# A minibinder interface on the Halorubellus DUF371 protein

A lone tryptophan sat on a loop in the binding site of the target, a DUF371 domain-containing protein from Halorubellus. The rest of the site, spread over strands and loops, mixed acidic residues, arginines and histidines with small polar and nonpolar side chains. Every structure and binding effect described here was computed, and none was measured.

Target sequence: MTDDATSTHREVVHATGHEHVTAEHASTFEVTTDDWLTPAGDCILAVDADRSPADFSDSFRDAVQDAAATVTMTLEVADLTATFEGRGHPDLALTDDRSMVGRTSTHVDDRTIMLDADGAAESVDREVVDALADGADVRVVLEVTQ

Starting minibinder, 76 residues: SEKEREELKEFLKEILEIVEDEKQKEEFRELTEEMIKKGKTNRFIQDDFEEAKKNPGDQAILDKIKEKIRLILKSQ

Predicted complex (target, then binder):
């Protein structure tokens, strides 16, 4: 017997691209509340985020703390999108007040919002990266399905 | 910030424990102490450092970290 009941939890974050977005990191991607970026921040896709993991609802936090949960992050930039998919984990505390990070690995810290992601910053289509580097507004949609 | 300074001091302590080559230890010490002096953050190297800890002896990761520190030190 399969359980076909599902639930979806959503958080929306508004952020901005930045002239120094390069999106070259091979194992992570990040959105930050910082208002600055240098080329060394090669995982960062957007800055000036209006919310951090610490601001997410208890229901979203509880949902992501499940290894069977599917977590997606979609970046909407002008008329373009980039989407990452990974999984939750019981140890994802979502207590960082600065940044959210997705990872292709299984490393967990207070910033981590998904593990085993299907891509990293380097995976983002360069057309999307160019729009981010032009400083475009970004709508970040996080979804957890369990 | 004081938190960032403390994080760099901890980074230095830890990176010196996994690097075996004495020239590289001195290089990391010099680079990290300059970051502390200039008030820089280690946030852009944290994830690479976690990878280095899981793959001790992977010279490519260590070289990447040093390259990033040099980029950080060049920034305004």
């Amino acid at each position: 017997m399969t359980d076909d009941a599902t639930s979806t939890h959503r958080e929306v974050v508004h952020a901005t691209g930045h002239e120094h977005v390069t999106a070259e990191h091979a194992s992570t991607f990040e959105v930050t509340t910082d208002d600055w970026l240098t080329p060394a921040g090669d995982c960062i896709l957007a800055v000036d985020a209006d919310r951090s993991p610490a601001d997410f609802s208890d229901s979203f936090r509880d949902a992501v703390q499940d290894a069977a949960a599917t977590v997606t992050m979609t970046l909407e930039v002008a008329d373009l999108t980039a989407t990452f998919e990974g999984r939750g984990h019981p140890d994802l505390a979502l207590t960082d007040d600065r940044s959210m990070v997705g990872r292709t690995s299984t490393h967990v810290d207070d910033r981590t919002i998904m593990l085993d992601a299907d891509g990293a910053a380097e995976s983002v289509d360069r057309e999307v990266v160019d729009a981010l580097a032009d400083g475009a507004d970004v709508r970040v949609v996080l979804e957890v399905t369990q | 910030s004081e938190k960032e300074r403390e994080e760099l001091k901890e980074f230095l302590k830890e990176i010196l424990e996994i690097v075996e080559d004495e020239k590289q230890k001195e290089e990391f010490r010099e680079l990290t102490e300059e970051m502390i002096k200039k008030g820089k953050t280690n946030r852009f190297i944290q994830d690479d450092f976690e990878e280095a800890k899981k793959n001790p002896g992977d010279q490519a990761i260590l070289d990447k970290i040093k390259e990033k520190i040099r980029l950080i030190l060049k920034s305004q």

The starting binder met the target through helices 3 and 4. Each mutant was compared with its parent, the best design at that point. All substitutions were in the binder.

## Around target H107, D42 and R98

The predicted effect of K54E on binding, judged against the starting design, was an improvement. The lysine, on helix 3, had only grazed target H107, whereas the glutamate hydrogen-bonded to it. A carboxylate is a good acceptor for a histidine NH, which may explain the gain. Binder E51 also picked up a hydrogen bond to target S27, and binder L71 settled against target P39. K54E was carried forward.

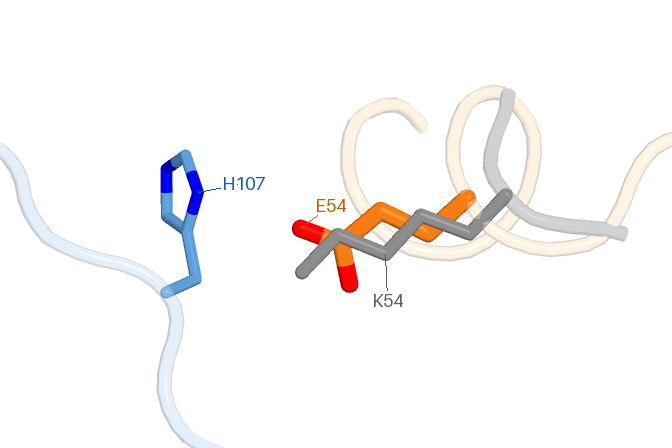
K54E beside target H107, with the old side chain in gray, the new one in orange and the target residue in blue. Only one of the repeated predictions is pictured each time, with dashes for its possible hydrogen bonds; the text follows the consensus of the predictions, so the two can differ.

K64S rendered the binder less potent at binding the target in the model. This helix 4 lysine had formed a salt bridge with target D42, and the short, neutral serine found no lasting partner. The lost charge pair was the likely cause, although the hydrogen bond from binder E54 to target H107 also disappeared. K64 was retained.

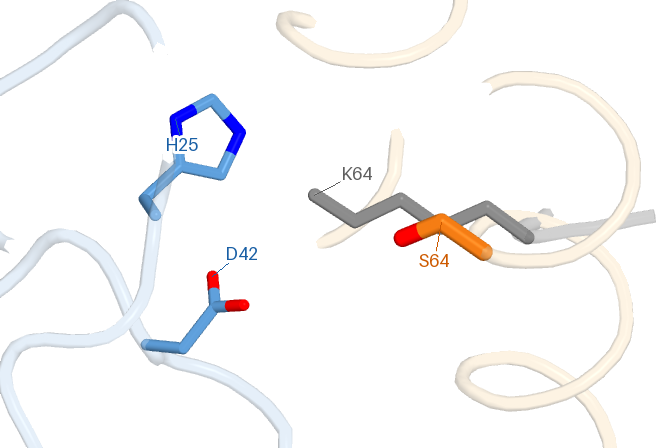
K64S with target H25 and D42.

The E4Q mutant was expected to bind the target about as well as the parent did. Neither glutamate nor glutamine at this helix 1 position kept up a contact with the target, so removing the charge apparently disturbed little. The substitution was not adopted.

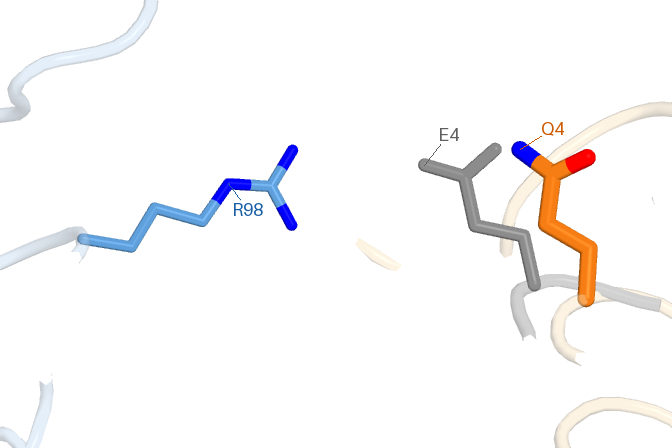
E4Q with target R98.

## Helix 3 and the polar face of the target

For D47G, the prediction was a large regression from the parent. The helix 3 aspartate had rested on target T28 and formed salt bridges with target R103 and R111, while lying near the target's acidic E30 and D109. The mutant could not be placed reliably on the target, so its contacts were unknown. Glycine removes the side chain and tends to loosen a helix, and either effect could have contributed. The parent stayed as it was.

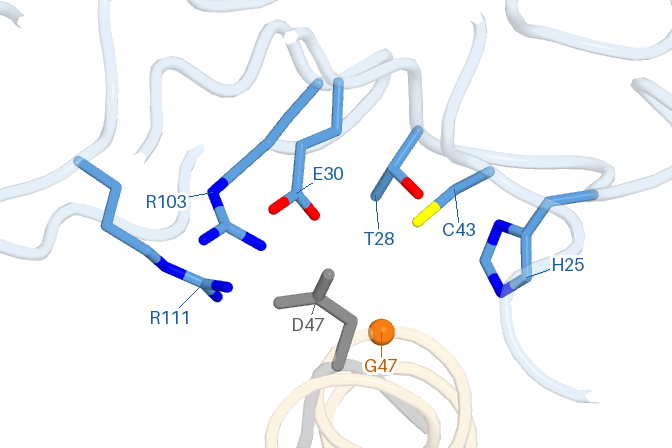
D47G among target residues including T28, E30, R103 and R111.

R43M was assessed, and the computed verdict was a large loss. The arginine, also on helix 3, had made salt bridges with target E30 and D34 and hydrogen bonds with target T32 and S99, despite the nearby positive charges of target R98 and R111. With methionine, no trustworthy arrangement of the complex emerged. Methionine is long but has neither the charge nor the side-chain donors of arginine, so it presumably could not sustain that network. R43 was kept.

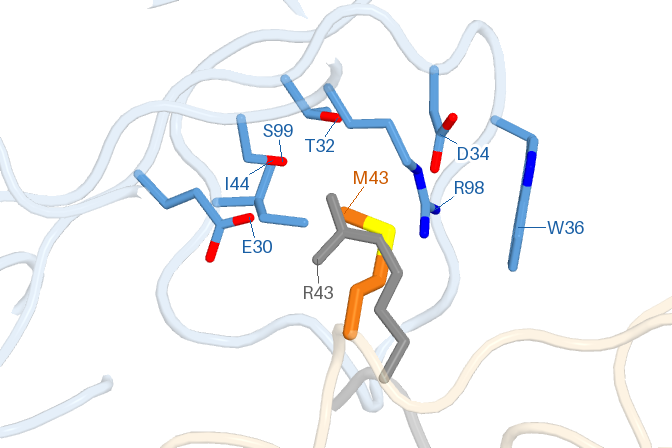
R43M among target residues including E30, T32, D34, R98 and S99.

Carrying D48E, the modelled complex appeared less stable than the parent's. Both acids at this helix 3 position hydrogen-bonded to target H25, but the longer glutamate also brought its charge close to target D42. The extra methylene seemed to add repulsion without adding a partner, and the aspartate stayed.

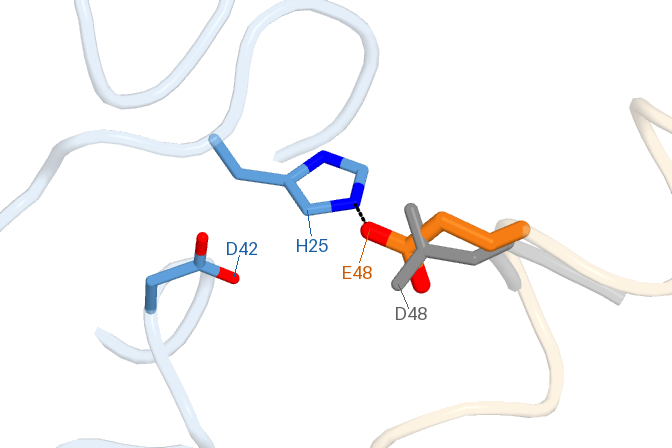
D48E with target H25 and D42.

## The target loop from W36 to D42

The effect of K68I on predicted binding, relative to the parent, was a reduction. The helix 4 lysine had paired with target D42, while isoleucine merely brushed target A40. Binder E51 also lost its hydrogen bond to target S27, and binder L71 came away from target P39. As at binder position 64, taking a positive partner from target D42 appeared costly. The substitution was dropped.

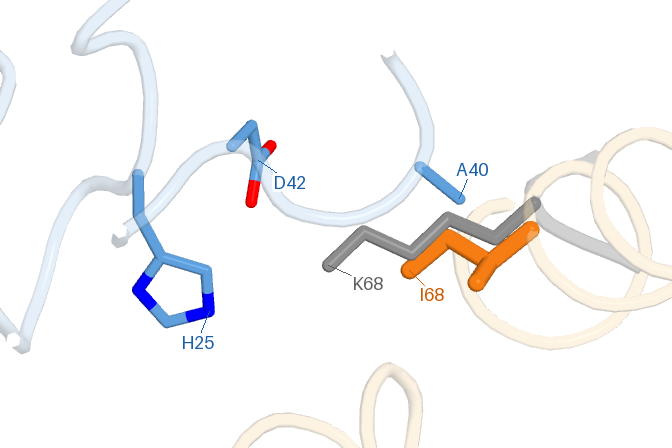
K68I with target H25, A40 and D42.

F44E was predicted to render the binder more potent at binding the target. The phenylalanine on helix 3 had lain against target W36, L37, A40, G41 and I44. Glutamate kept the contacts with target W36, A40 and G41, and added hydrogen bonds to the side chain of target T38 and the backbone of target T38 and G41. Loops often expose NH groups that can cradle a carboxylate, and satisfying such donors probably outweighed the loss of the ring.

The neighbours shifted too. Binder R43 gave up its salt bridge to target E30 and its hydrogen bonds to target T32 and S99, instead pressing against target D34 and bonding to the backbone of target W36. Binder Q46 came into contact with target R111. The parent became K54E+F44E.

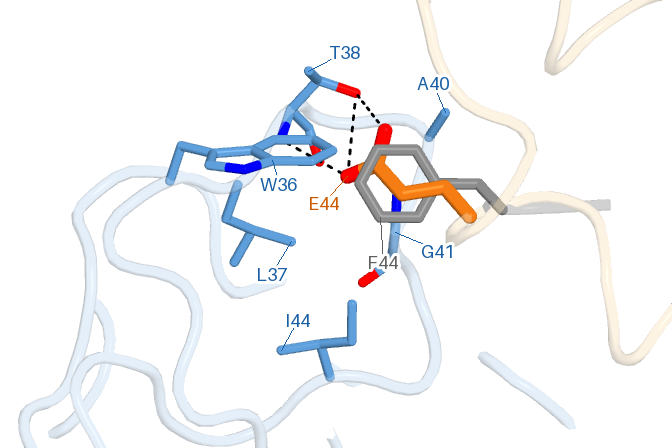
F44E with target W36, L37, T38, A40, G41 and I44.

The L71F mutant was expected to bind less avidly than this parent. The helix 4 leucine had sat on target A40, but the phenylalanine lay against target T38 and P39. Binder S75 lost its own contact with target T38, suggesting that the ring crowded this stretch of the loop. A hydrogen bond gained between binder D47 and target T28 evidently did not compensate, and L71 stayed.

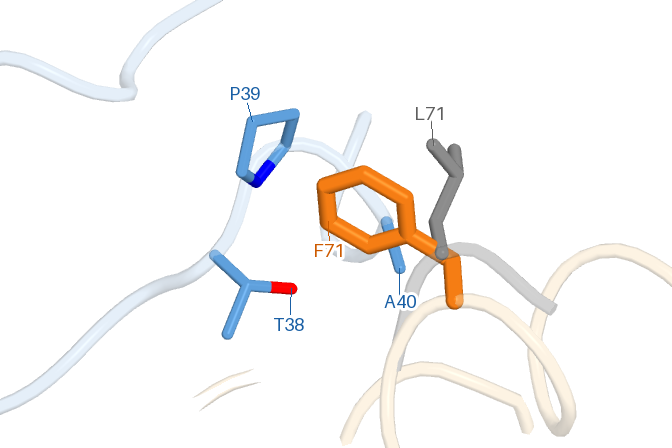
L71F with target T38, P39 and A40.

K68I, now made on the K54E+F44E parent, registered as a large regression in predicted binding. Here the lysine had touched target A40 and hydrogen-bonded to its backbone, in addition to bridging to target D42. Isoleucine again made only glancing contact with target A40. The lysine had more to lose in this background, which may be why the same substitution cost more. K68 was retained.

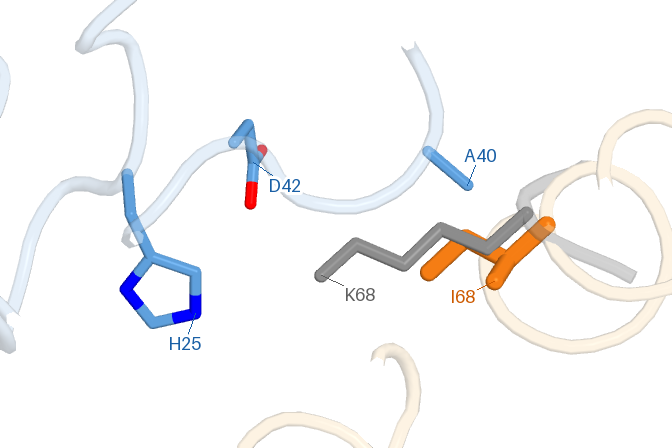
K68I shown against target H25, A40 and D42.

For T41W, the computed verdict was a large loss. The threonine, in the binder loop before helix 3, had lightly touched target W36 and R98, and tryptophan kept only a faint contact with the latter. Binder N42 moved against target W36, but binder R43 lost its bond to that residue's backbone and binder S75 left target T38. The bulky indole probably unsettled its neighbours without finding a seat of its own. It was not carried forward.

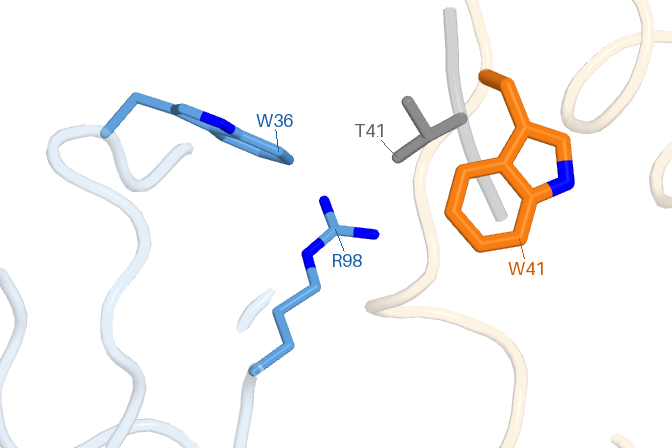
T41W with target W36 and R98.

With L71Y, the modelled complex appeared far less stable than the parent's. Tyrosine traded the leucine's contact with target A40 for one with target P39, and binder S75 again separated from target T38. Both aromatic side chains had thus left target A40, suggesting that leucine fitted it better. The contacts did not clearly explain why tyrosine fared worse than phenylalanine. The leucine remained.

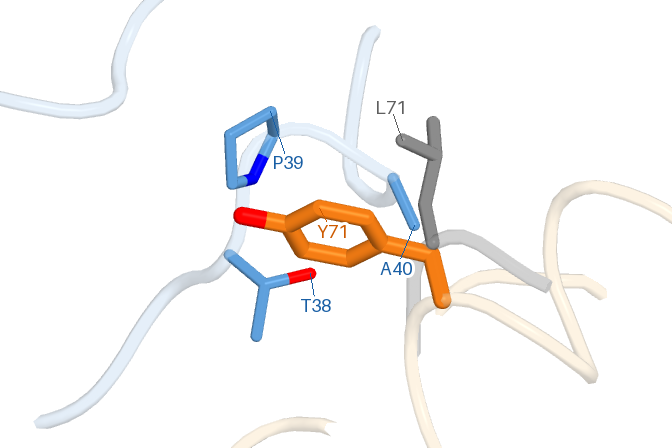
L71Y with target T38, P39 and A40.

The predicted effect of K68R on binding, judged against the parent, was a large reduction. Arginine preserved the salt bridge with target D42 and lay against target A40 and D42, but its backbone hydrogen bond went to target P39 in place of A40. Binder D47 also gained a hydrogen bond to target T28. These contacts did not account for so large a drop, though the broad guanidinium group may have suited the loop less well than lysine's compact amine. The parent was unchanged.

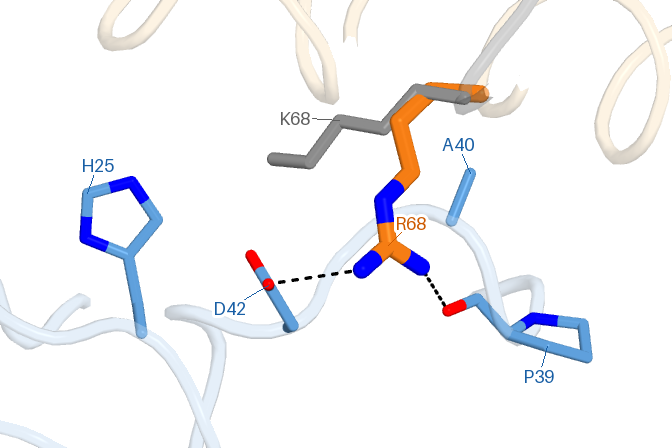
K68R with target H25, P39, A40 and D42.

I72R rendered the binder less potent, according to the prediction. The helix 4 isoleucine had contacted target A40, and arginine reached target W36 and T38 as well. Binder D47 gained a hydrogen bond to target T28 and binder E54 leaned on target H107, while binder S75 lost target T38. The wider reach brought the arginine no salt bridge or hydrogen bond, so its charge may have been partly buried without compensation. I72 was kept.

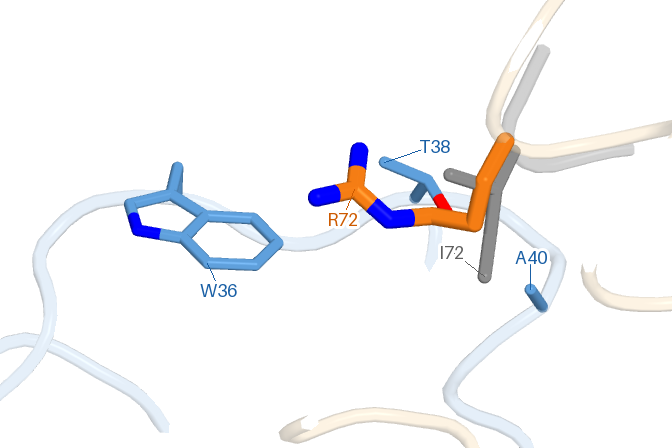
I72R with target W36, T38 and A40.

## Beside the target's arginines

The T41S mutant was expected to bind the target more avidly than the parent. Where threonine had only skimmed target W36 and R98, serine nestled against the tryptophan and hydrogen-bonded to the arginine. Shedding a methyl group while keeping the hydroxyl probably let the binder loop fit more closely, a reading consistent with the poor result for T41W. The parent became K54E+F44E+T41S.

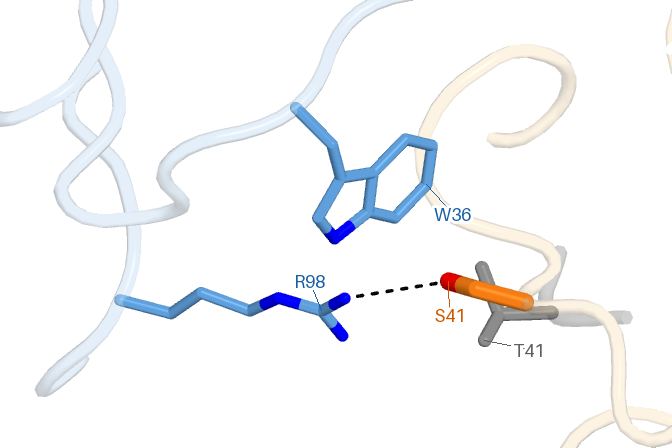
T41S with target W36 and R98.

D47N came out as a predicted improvement on the parent. The aspartate had packed against and hydrogen-bonded to target T28, and had bridged to target R103 and R111, but lay close to the like charges of target E30 and D109. Asparagine gave up the salt bridges, kept both interactions with target T28, and hydrogen-bonded to target E30 and R111. Binder E51 also bonded to target S27.

An amide can both donate and accept hydrogen bonds, so it plausibly turned target E30 from a repelling neighbour into a partner. Taken with D47G, this suggested that the position needed a polar side chain more than a charge. D47N was kept.

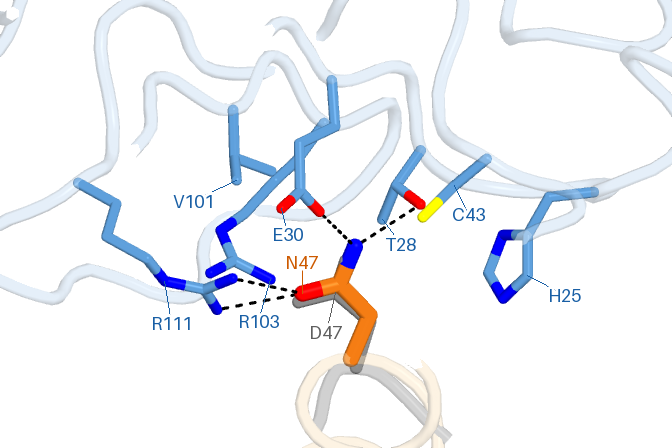
D47N among target residues including T28, E30, R103 and R111.

## The whole interface

The best design overall was T41S+F44E+D47N+K54E. It was predicted to bind far better than the starting design, and its interface was modelled with confidence.

Final sequence: SEKEREELKEFLKEILEIVEDEKQKEEFRELTEEMIKKGKSNREIQNDFEEAKENPGDQAILDKIKEKIRLILKSQ

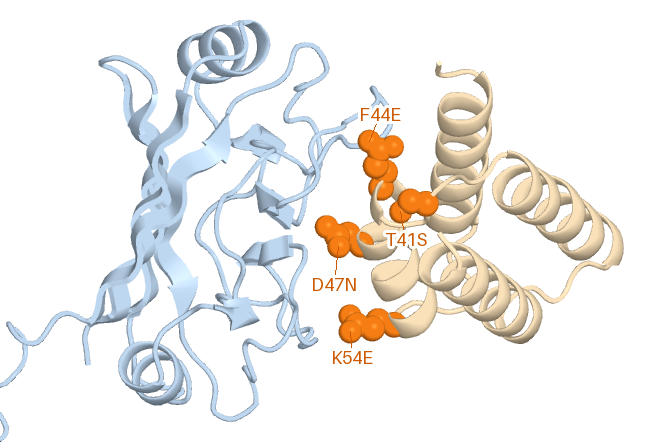
The final complex, with the target in pale blue, the binder in pale orange and the side chains that differ from the start as orange spheres.

On binder helix 3, the predictions favored a polar face. Position 43 called for arginine, paired with target D34, and position 44 for glutamate, hydrogen-bonded into the target loop at T38 and G41. Neutral asparagine suited position 47, amid the target's mixed charges. The shorter aspartate was preferred at 48, facing target H25, and glutamate at 54, facing target H107. Just ahead of the helix, binder position 41 did best with a small serine beside target W36 and R98.

Binder E50 ended up bridging to target R103 and R111, but was never varied. Binder E4 paired with target R98 in the final model, so its earlier tolerance of glutamine might no longer hold.

On binder helix 4, the predictions favored lysines at 64 and 68 for target D42, with aliphatic leucine at 71 and isoleucine at 72 over target A40. Across the binder, they argued against aromatic bulk at 41 or 71, arginine at 68 or 72, a longer acid at 48, glycine at 47, and removal of the positive charge at 43, 64 or 68.